A phenylalanine near the end of the target chain lay among side chains from both helices of a 73-residue minibinder. It belonged to a largely hydrophobic, helical surface, edged with charged residues, on a metal-sensitive transcriptional regulator from Chloroflexota. Binding was never measured; every structure and effect described here was computed.

Target sequence: MRTSKEDALKRLSYIEGHLRGIRKMVEEDAYCVDILKQTHAIGRALDKFDEVLVRDHIGHCVPEGIRDGRDEQVLGELVQLFEVSRR

Starting binder: SDEEEEALEFLKKENRQIFESRAAIIIAEYKQAQKEGGEDAAKEILKRLFSLLIEFIEKVFKQIRAIRKEFRQ

Predicted starting complex, target first:
């Protein structure tokens, strides 16, 4: 069983619910500072979600690729993760 | 601005090259540890690889913010 998938989906569900709350705040003309606090919370939740994906890749895909003799592909994928994450 | 984007591209290229070089060393260490049958040692090396990636992402993110702040003034 792949527990990182379950953790990732749980974190996505949290983010989805939080976004629906923010949408409602905008519709109700909530104070903009209160909305911004909520979007900052979503940003932190997305950082944790990204960490789950990165940890899963390093814990499973990297060992698998090296075992299969795909060392150069593994390195290239890590570089890609680095480039995507440094947005 | 075009100057800002050129500075960001140079920063990304420089850090990518350094990260790639250091990650390759850690991958070689992991491969050797696996070959010698040291599962616990190999797992610790993977933790080091994760830490390296996170440290470099944080470093680059800070540098990007500094560049953008400079050009916004």

At the start, this phenylalanine, target F82, touched R16 and F19 on the binder's first helix and L53, F56 and V60 on its second. Each candidate carried swaps made in the parent, the best binder so far.

## Candidate 1

Combining I27W, Y30L and F56M in the binder was expected to lower affinity for the target. In the parent, I27 lay against target I66 and L75, Y30 against target P63 and I66, and F56 against target F82. The candidate could not be placed reliably, so its contacts were unknown. Tryptophan may have been too bulky for the isoleucine's space, but no swap was tested alone.

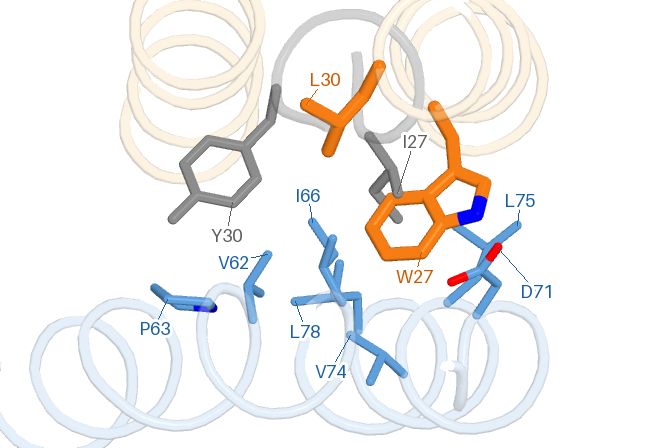
I27W and Y30L, with old side chains gray and new ones orange, among target residues in blue, including P63, I66 and L75. Dashes in these pictures mark polar contacts in a single prediction; only those that persist from model to model count as bonds in the text.

## Candidate 2

All told, the K12P/R16N variant was predicted to bind more weakly. Binder R16 had lain along target V79 and F82 and formed a salt bridge with target E83, a pairing that neutral asparagine cannot make. Binder K12 hardly reached the target, but proline lacks a backbone amide hydrogen and may have disrupted the first helix. No dependable structure emerged to check either explanation.

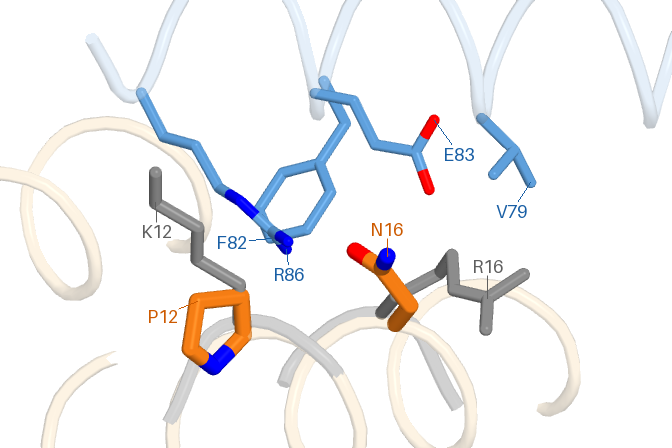
R16N and K12P, overlaid on the parent's pose, near target V79, F82, E83 and R86.

## Candidate 3

Variant Y30N/L49A behaved in the model as a compromised binder. Its position on the target was uncertain. Binder Y30 had covered target P63 and I66, and binder L49 had met target L78, so the swaps plausibly removed useful nonpolar surface from both helices at once. The starting design remained the parent.

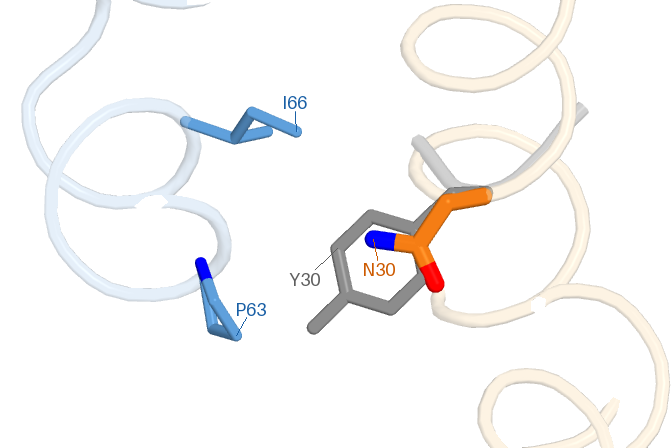
Y30N, overlaid on the parent's pose, beside target P63 and I66.

## Candidate 4

From what the model said, E6A, F56E and I57T together likely enhanced binding. Binder position 6 made no lasting contact before or after. On the second helix, E56 still leaned on target F82, presumably through its methylene groups, while T57 kept the isoleucine's contact with target S85 and also reached F82. Binder L53 gained target L81, and binder R16 slipped off F82.

Smaller, more polar side chains may have let this helix settle better near the target's tail. All three swaps were carried forward.

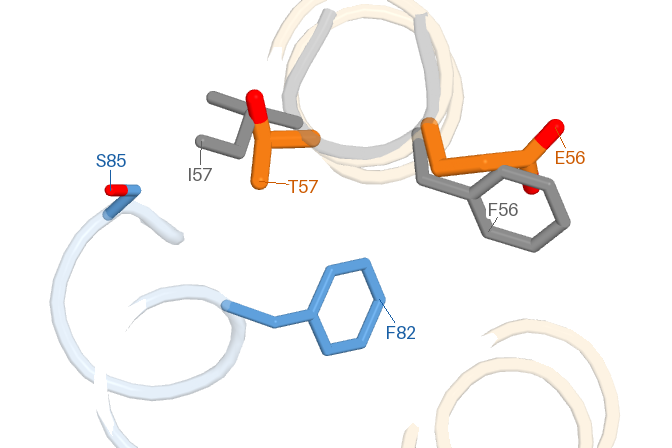
I57T and F56E beside target F82 and S85.

## Candidate 5

With F50Y and F61H, predicted binding came out stronger than for the parent. Binder Y50 preserved the ring's packing against target V54, R55 and I58 and added a hydrogen bond to target E51. Farther along the second helix, F61 had rested on target R87, whereas H61 lay against target R86 and hydrogen-bonded to the backbone of S85 and R86.

Each swap kept a ring while adding a polar group, which probably suited these polar margins of the site. Although binder I27 lost touch with target I66, this candidate became the parent.

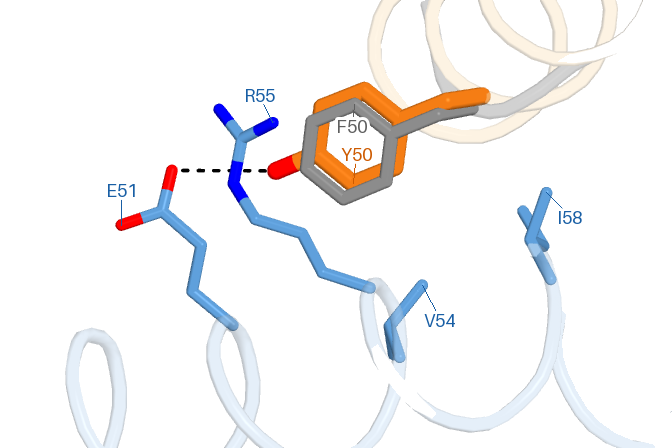
F50Y among target E51, V54, R55 and I58.

## Candidate 6

Introducing K31R and V60N into the binder was expected to raise affinity for the target. Like the lysine, R31 packed against target I66 and paired with target D71, but it also hydrogen-bonded to the I66 backbone. Arginine's branched tip can serve several acceptors, a possible source of the gain. Binder N60 touched target F82 as valine had, and binder I27 picked up target I66 and D71. Both swaps were kept.

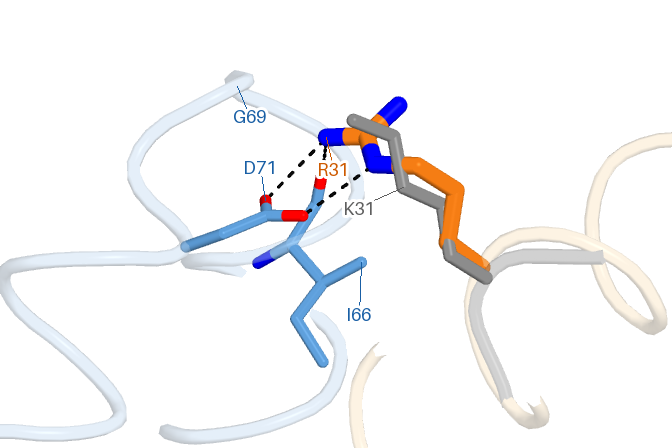
K31R beside target I66, G69 and D71.

## Candidate 7

Overall, the Y30F/R31Y/Q34H variant was predicted to bind far more weakly. Binder F30 kept the tyrosine's contacts. Y31 still touched target I66 but gave up both the backbone hydrogen bond and the salt bridge to target D71. Binder H34 rested on target R67, losing glutamine's hydrogen bond to the backbone of target P63. Packing alone apparently could not replace this polar network.

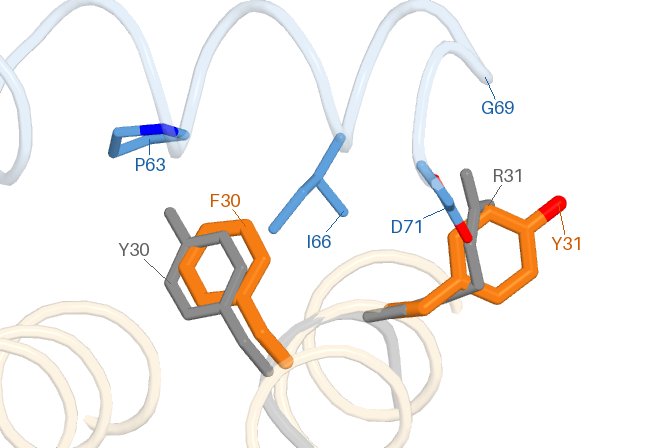
Y30F and R31Y near target P63, I66, G69 and D71.

## Candidate 8

Variant R16N/A24M was modelled as a poorer binder. N16 hydrogen-bonded to target E83 and R86, in place of arginine's salt bridge to E83 and packing against target V79. Binder M24 met target L75, as alanine had. Contacts also shifted around target F82, which gained binder N15 and lost binder T57. As in candidate 2, arginine's charge and reach were probably missed.

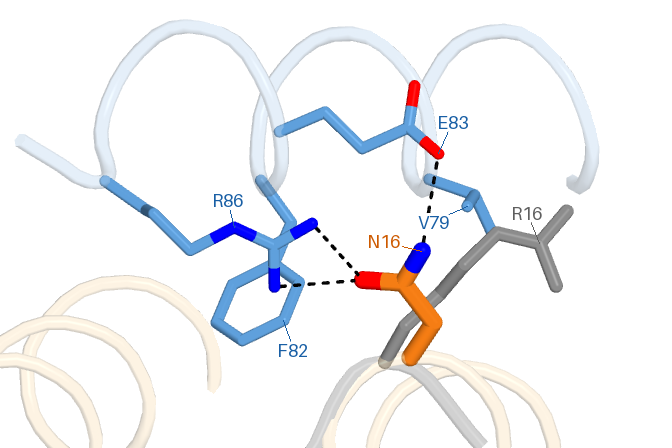
R16N among target V79, F82, E83 and R86.

## Candidate 9

According to the model, E20L, A23D and L46H likely diminished binding severely. No trustworthy arrangement of the complex was found. In the parent, E20 lay on target L75 and V79, A23 grazed L75, and L46 met target I58 and P63. Aspartate and histidine may have been costly to strip of water against such nonpolar partners.

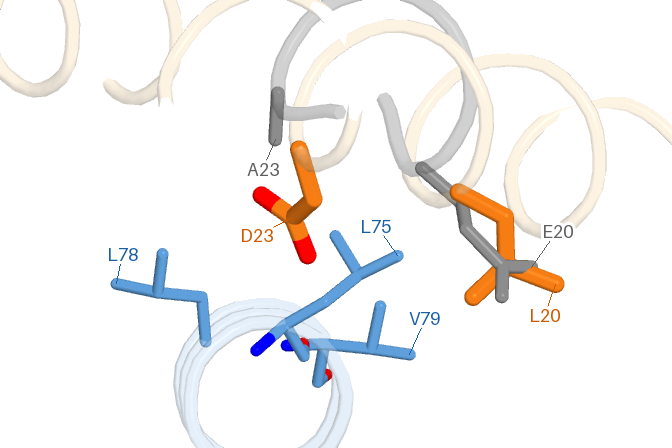
E20L and A23D, overlaid on the parent's pose, near target L75, L78 and V79.

## Candidate 10

With A23L, A24S and T57D, computed binding came out weaker than for the parent. Binder L23 reached target L75 and L78, while S24 only brushed L75. Binder D57 hydrogen-bonded to target S85 but lost threonine's packing on target F82 and its bond to the backbone of target R87. Binder L53 also left target L81 and F82. Looser packing around the phenylalanine may have outweighed the gains.

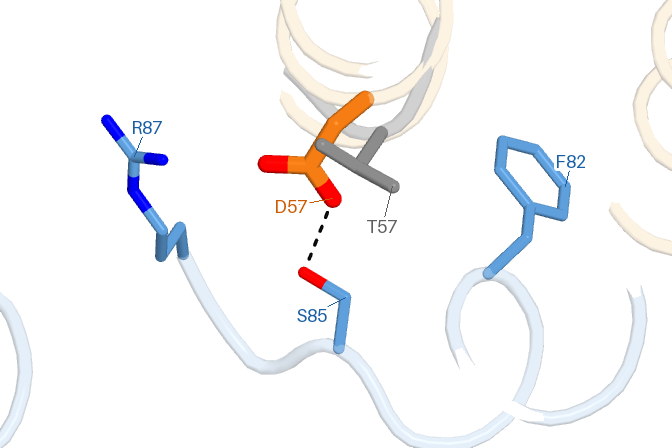
T57D beside target F82, S85 and R87.

## Candidate 11

Placing F19M, A24V and L46M in the binder was expected to lower affinity sharply. M19 retained target V79 and F82 but lost target L78, and V24 stayed on target L75. Binder M46 traded target I58 for V62 while keeping P63. Flexible methionines perhaps filled this surface less well than a broad ring and a branched leucine.

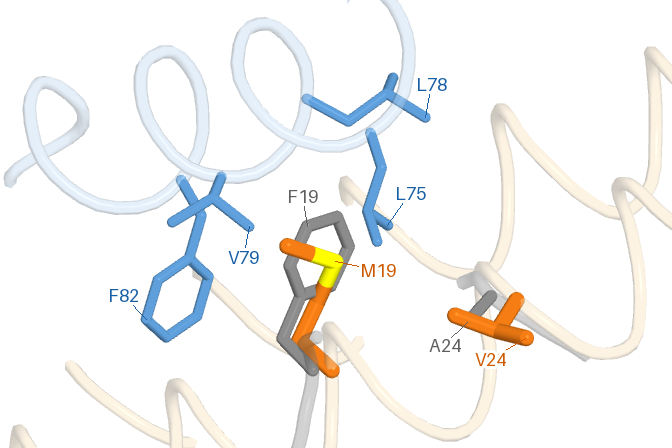
F19M and A24V against target L75, L78, V79 and F82.

## Candidate 12

Taken as a whole, the A23V/L46Y/T57L variant was predicted to bind much more weakly. Each new side chain gained neighbours on the target: V23 packed against L75 and L78, Y46 added G59, and L57 added R86. However, threonine's hydrogen bond to target R87 disappeared, and binder A24 and I27 both lost target L75. The added bulk may have propped the first helix away from its seat.

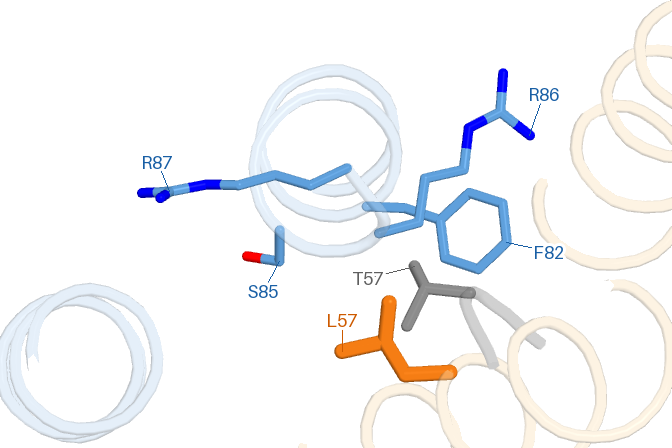
T57L near target F82, S85, R86 and R87.

## Candidate 13

Variant E20K/A28G behaved in the prediction as a binder equivalent to the parent. K20 lay on target L75 and V79 just as glutamate had, suggesting that the carbon stem mattered more there than the charge. Binder position 28 had no stable contact in either form. Neither swap was kept.

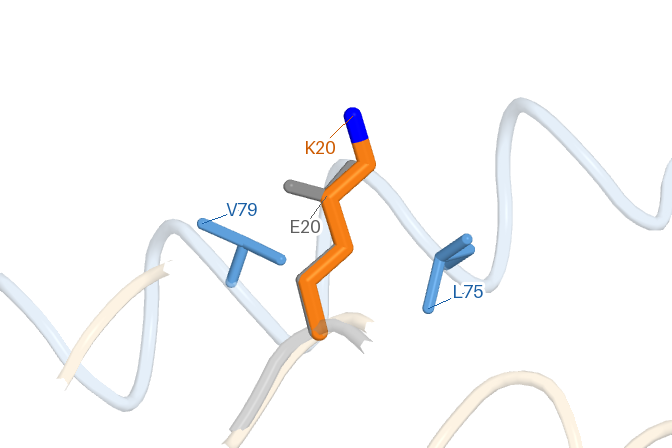
E20K against target L75 and V79.

## Candidate 14

Judging from the model, E3A, E29D and E58R likely had no appreciable effect on binding. Binder positions 3 and 29 made no persistent contact, and position 58 only skimmed target R87 with either charge. These positions were probably too peripheral to matter much, and the parent was retained.

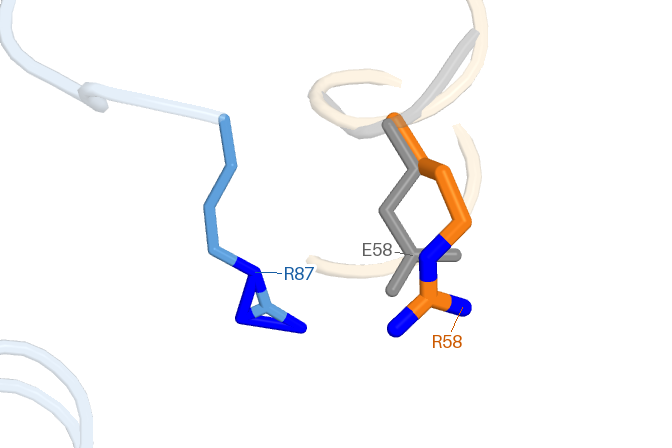
E58R near target R87.

## Candidate 15

With A23T and Y30I, predicted binding came out about equal to that of the parent. Binder T23 reached target L75 and L78, and I30 kept target I66 but released P63. Binder Q34 gained a hydrogen bond to the backbone of target R67, while binder I27 and L53 lost target L78 and L81, respectively. Gains and losses may have cancelled, and the parent stood.

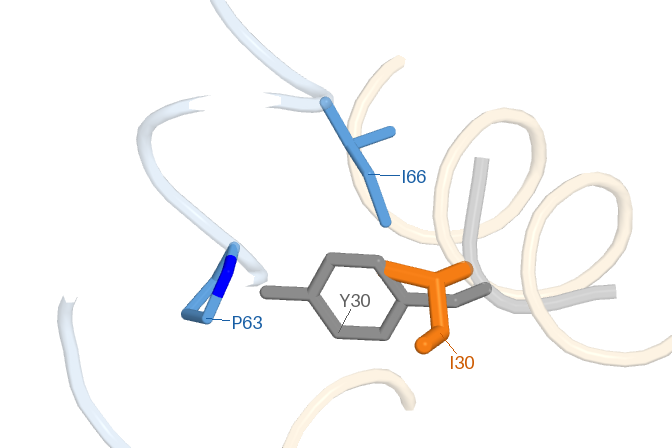
Y30I beside target P63 and I66.

## Candidate 16

The binder swaps I27G and R65V were expected to reduce affinity greatly. I27 had nestled among target I66, D71, L75 and L78, and glycine held none of them. Binder E20 also lost target L75, and binder H61 lost its bond to target S85. R65V removed a positive charge near target R87, which should have eased repulsion, so the likelier cause was glycine, which leaves a cavity and destabilizes helices.

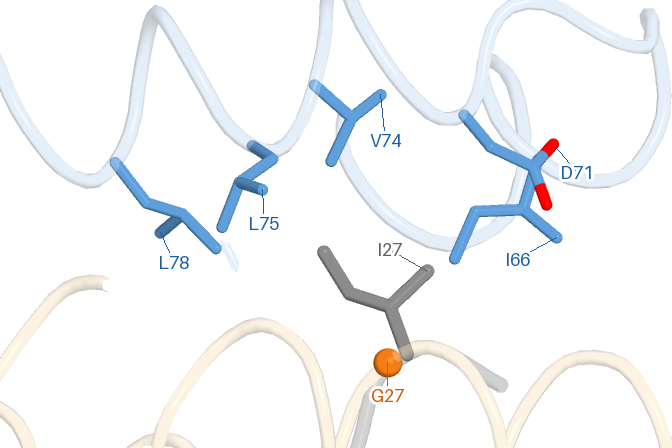
I27G among target I66, D71, V74, L75 and L78.

## Candidate 17

All told, the Y30V/A42E/E58A variant was predicted to bind more strongly. Binder A42 had made no regular contact, but E42 formed a salt bridge with target R67. V30 kept target I66 and released P63, binder Q34 bonded to the R67 backbone, and binder A58 remained at the fringe of target R87.

Candidate 15 had shown similar changes around position 30 without a net gain, pointing to the salt bridge as a plausible, though unisolated, cause. All three swaps were kept.

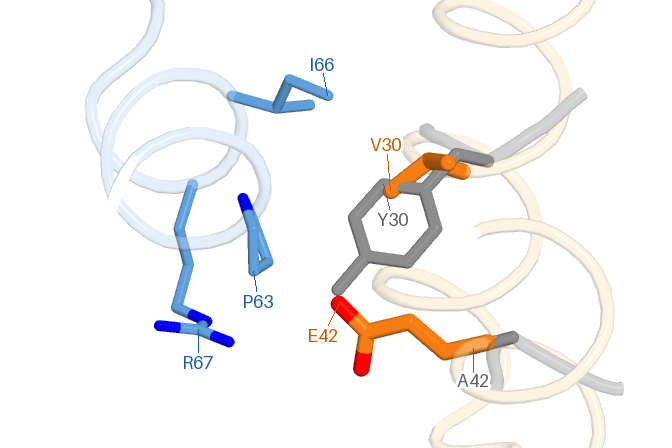
Y30V and A42E near target P63, I66 and R67.

## The resulting design

Candidate 17 was the best overall, with a confidently modelled interface and far better predicted binding than the start. It carried E6A, Y30V, K31R, A42E, F50Y, F56E, I57T, E58A, V60N and F61H.

Final binder: SDEEEAALEFLKKENRQIFESRAAIIIAEVRQAQKEGGEDAEKEILKRLYSLLIEETAKNHKQIRAIRKEFRQ

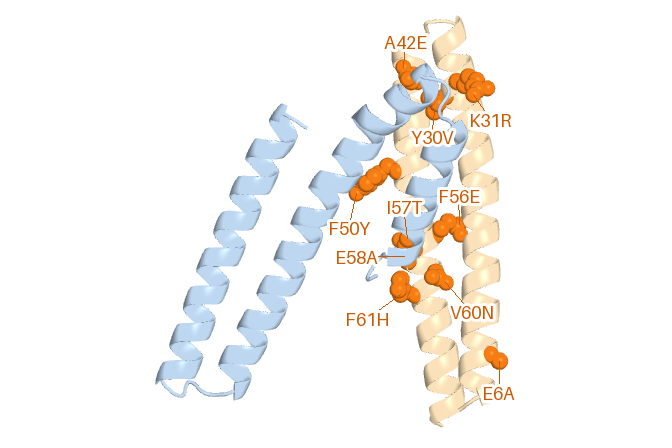
The final complex, with the target pale blue, the binder pale orange and side chains that differ from the start shown as orange spheres.

Because swaps always came in groups, the preferences at single positions remained inferences. The predictions favored a hydrophobic core on the binder: an aromatic F19 against target L78, V79 and F82, a branched I27 against target I66 and L75, and leucines at 46, 49 and 53 against target I58, L78 and F82, respectively.

Around that core, they favored complementary charges, pairing binder R16, R31 and E42 with target E83, D71 and R67. They also favored hydrogen bonds from binder Y50 to target E51 and from binder Q34 and H61 to the target's backbone, with a compact threonine at 57 beside target F82. Binder position 20 accepted either charge, and position 30 did not need a ring.

The changes to avoid in the binder, on this evidence, were glycine or tryptophan at 27, proline within the first helix, loss of the arginines at 16 and 31, replacement of F19 or L46, and aspartate at 23 or 57, where a charge would face the target's nonpolar side chains.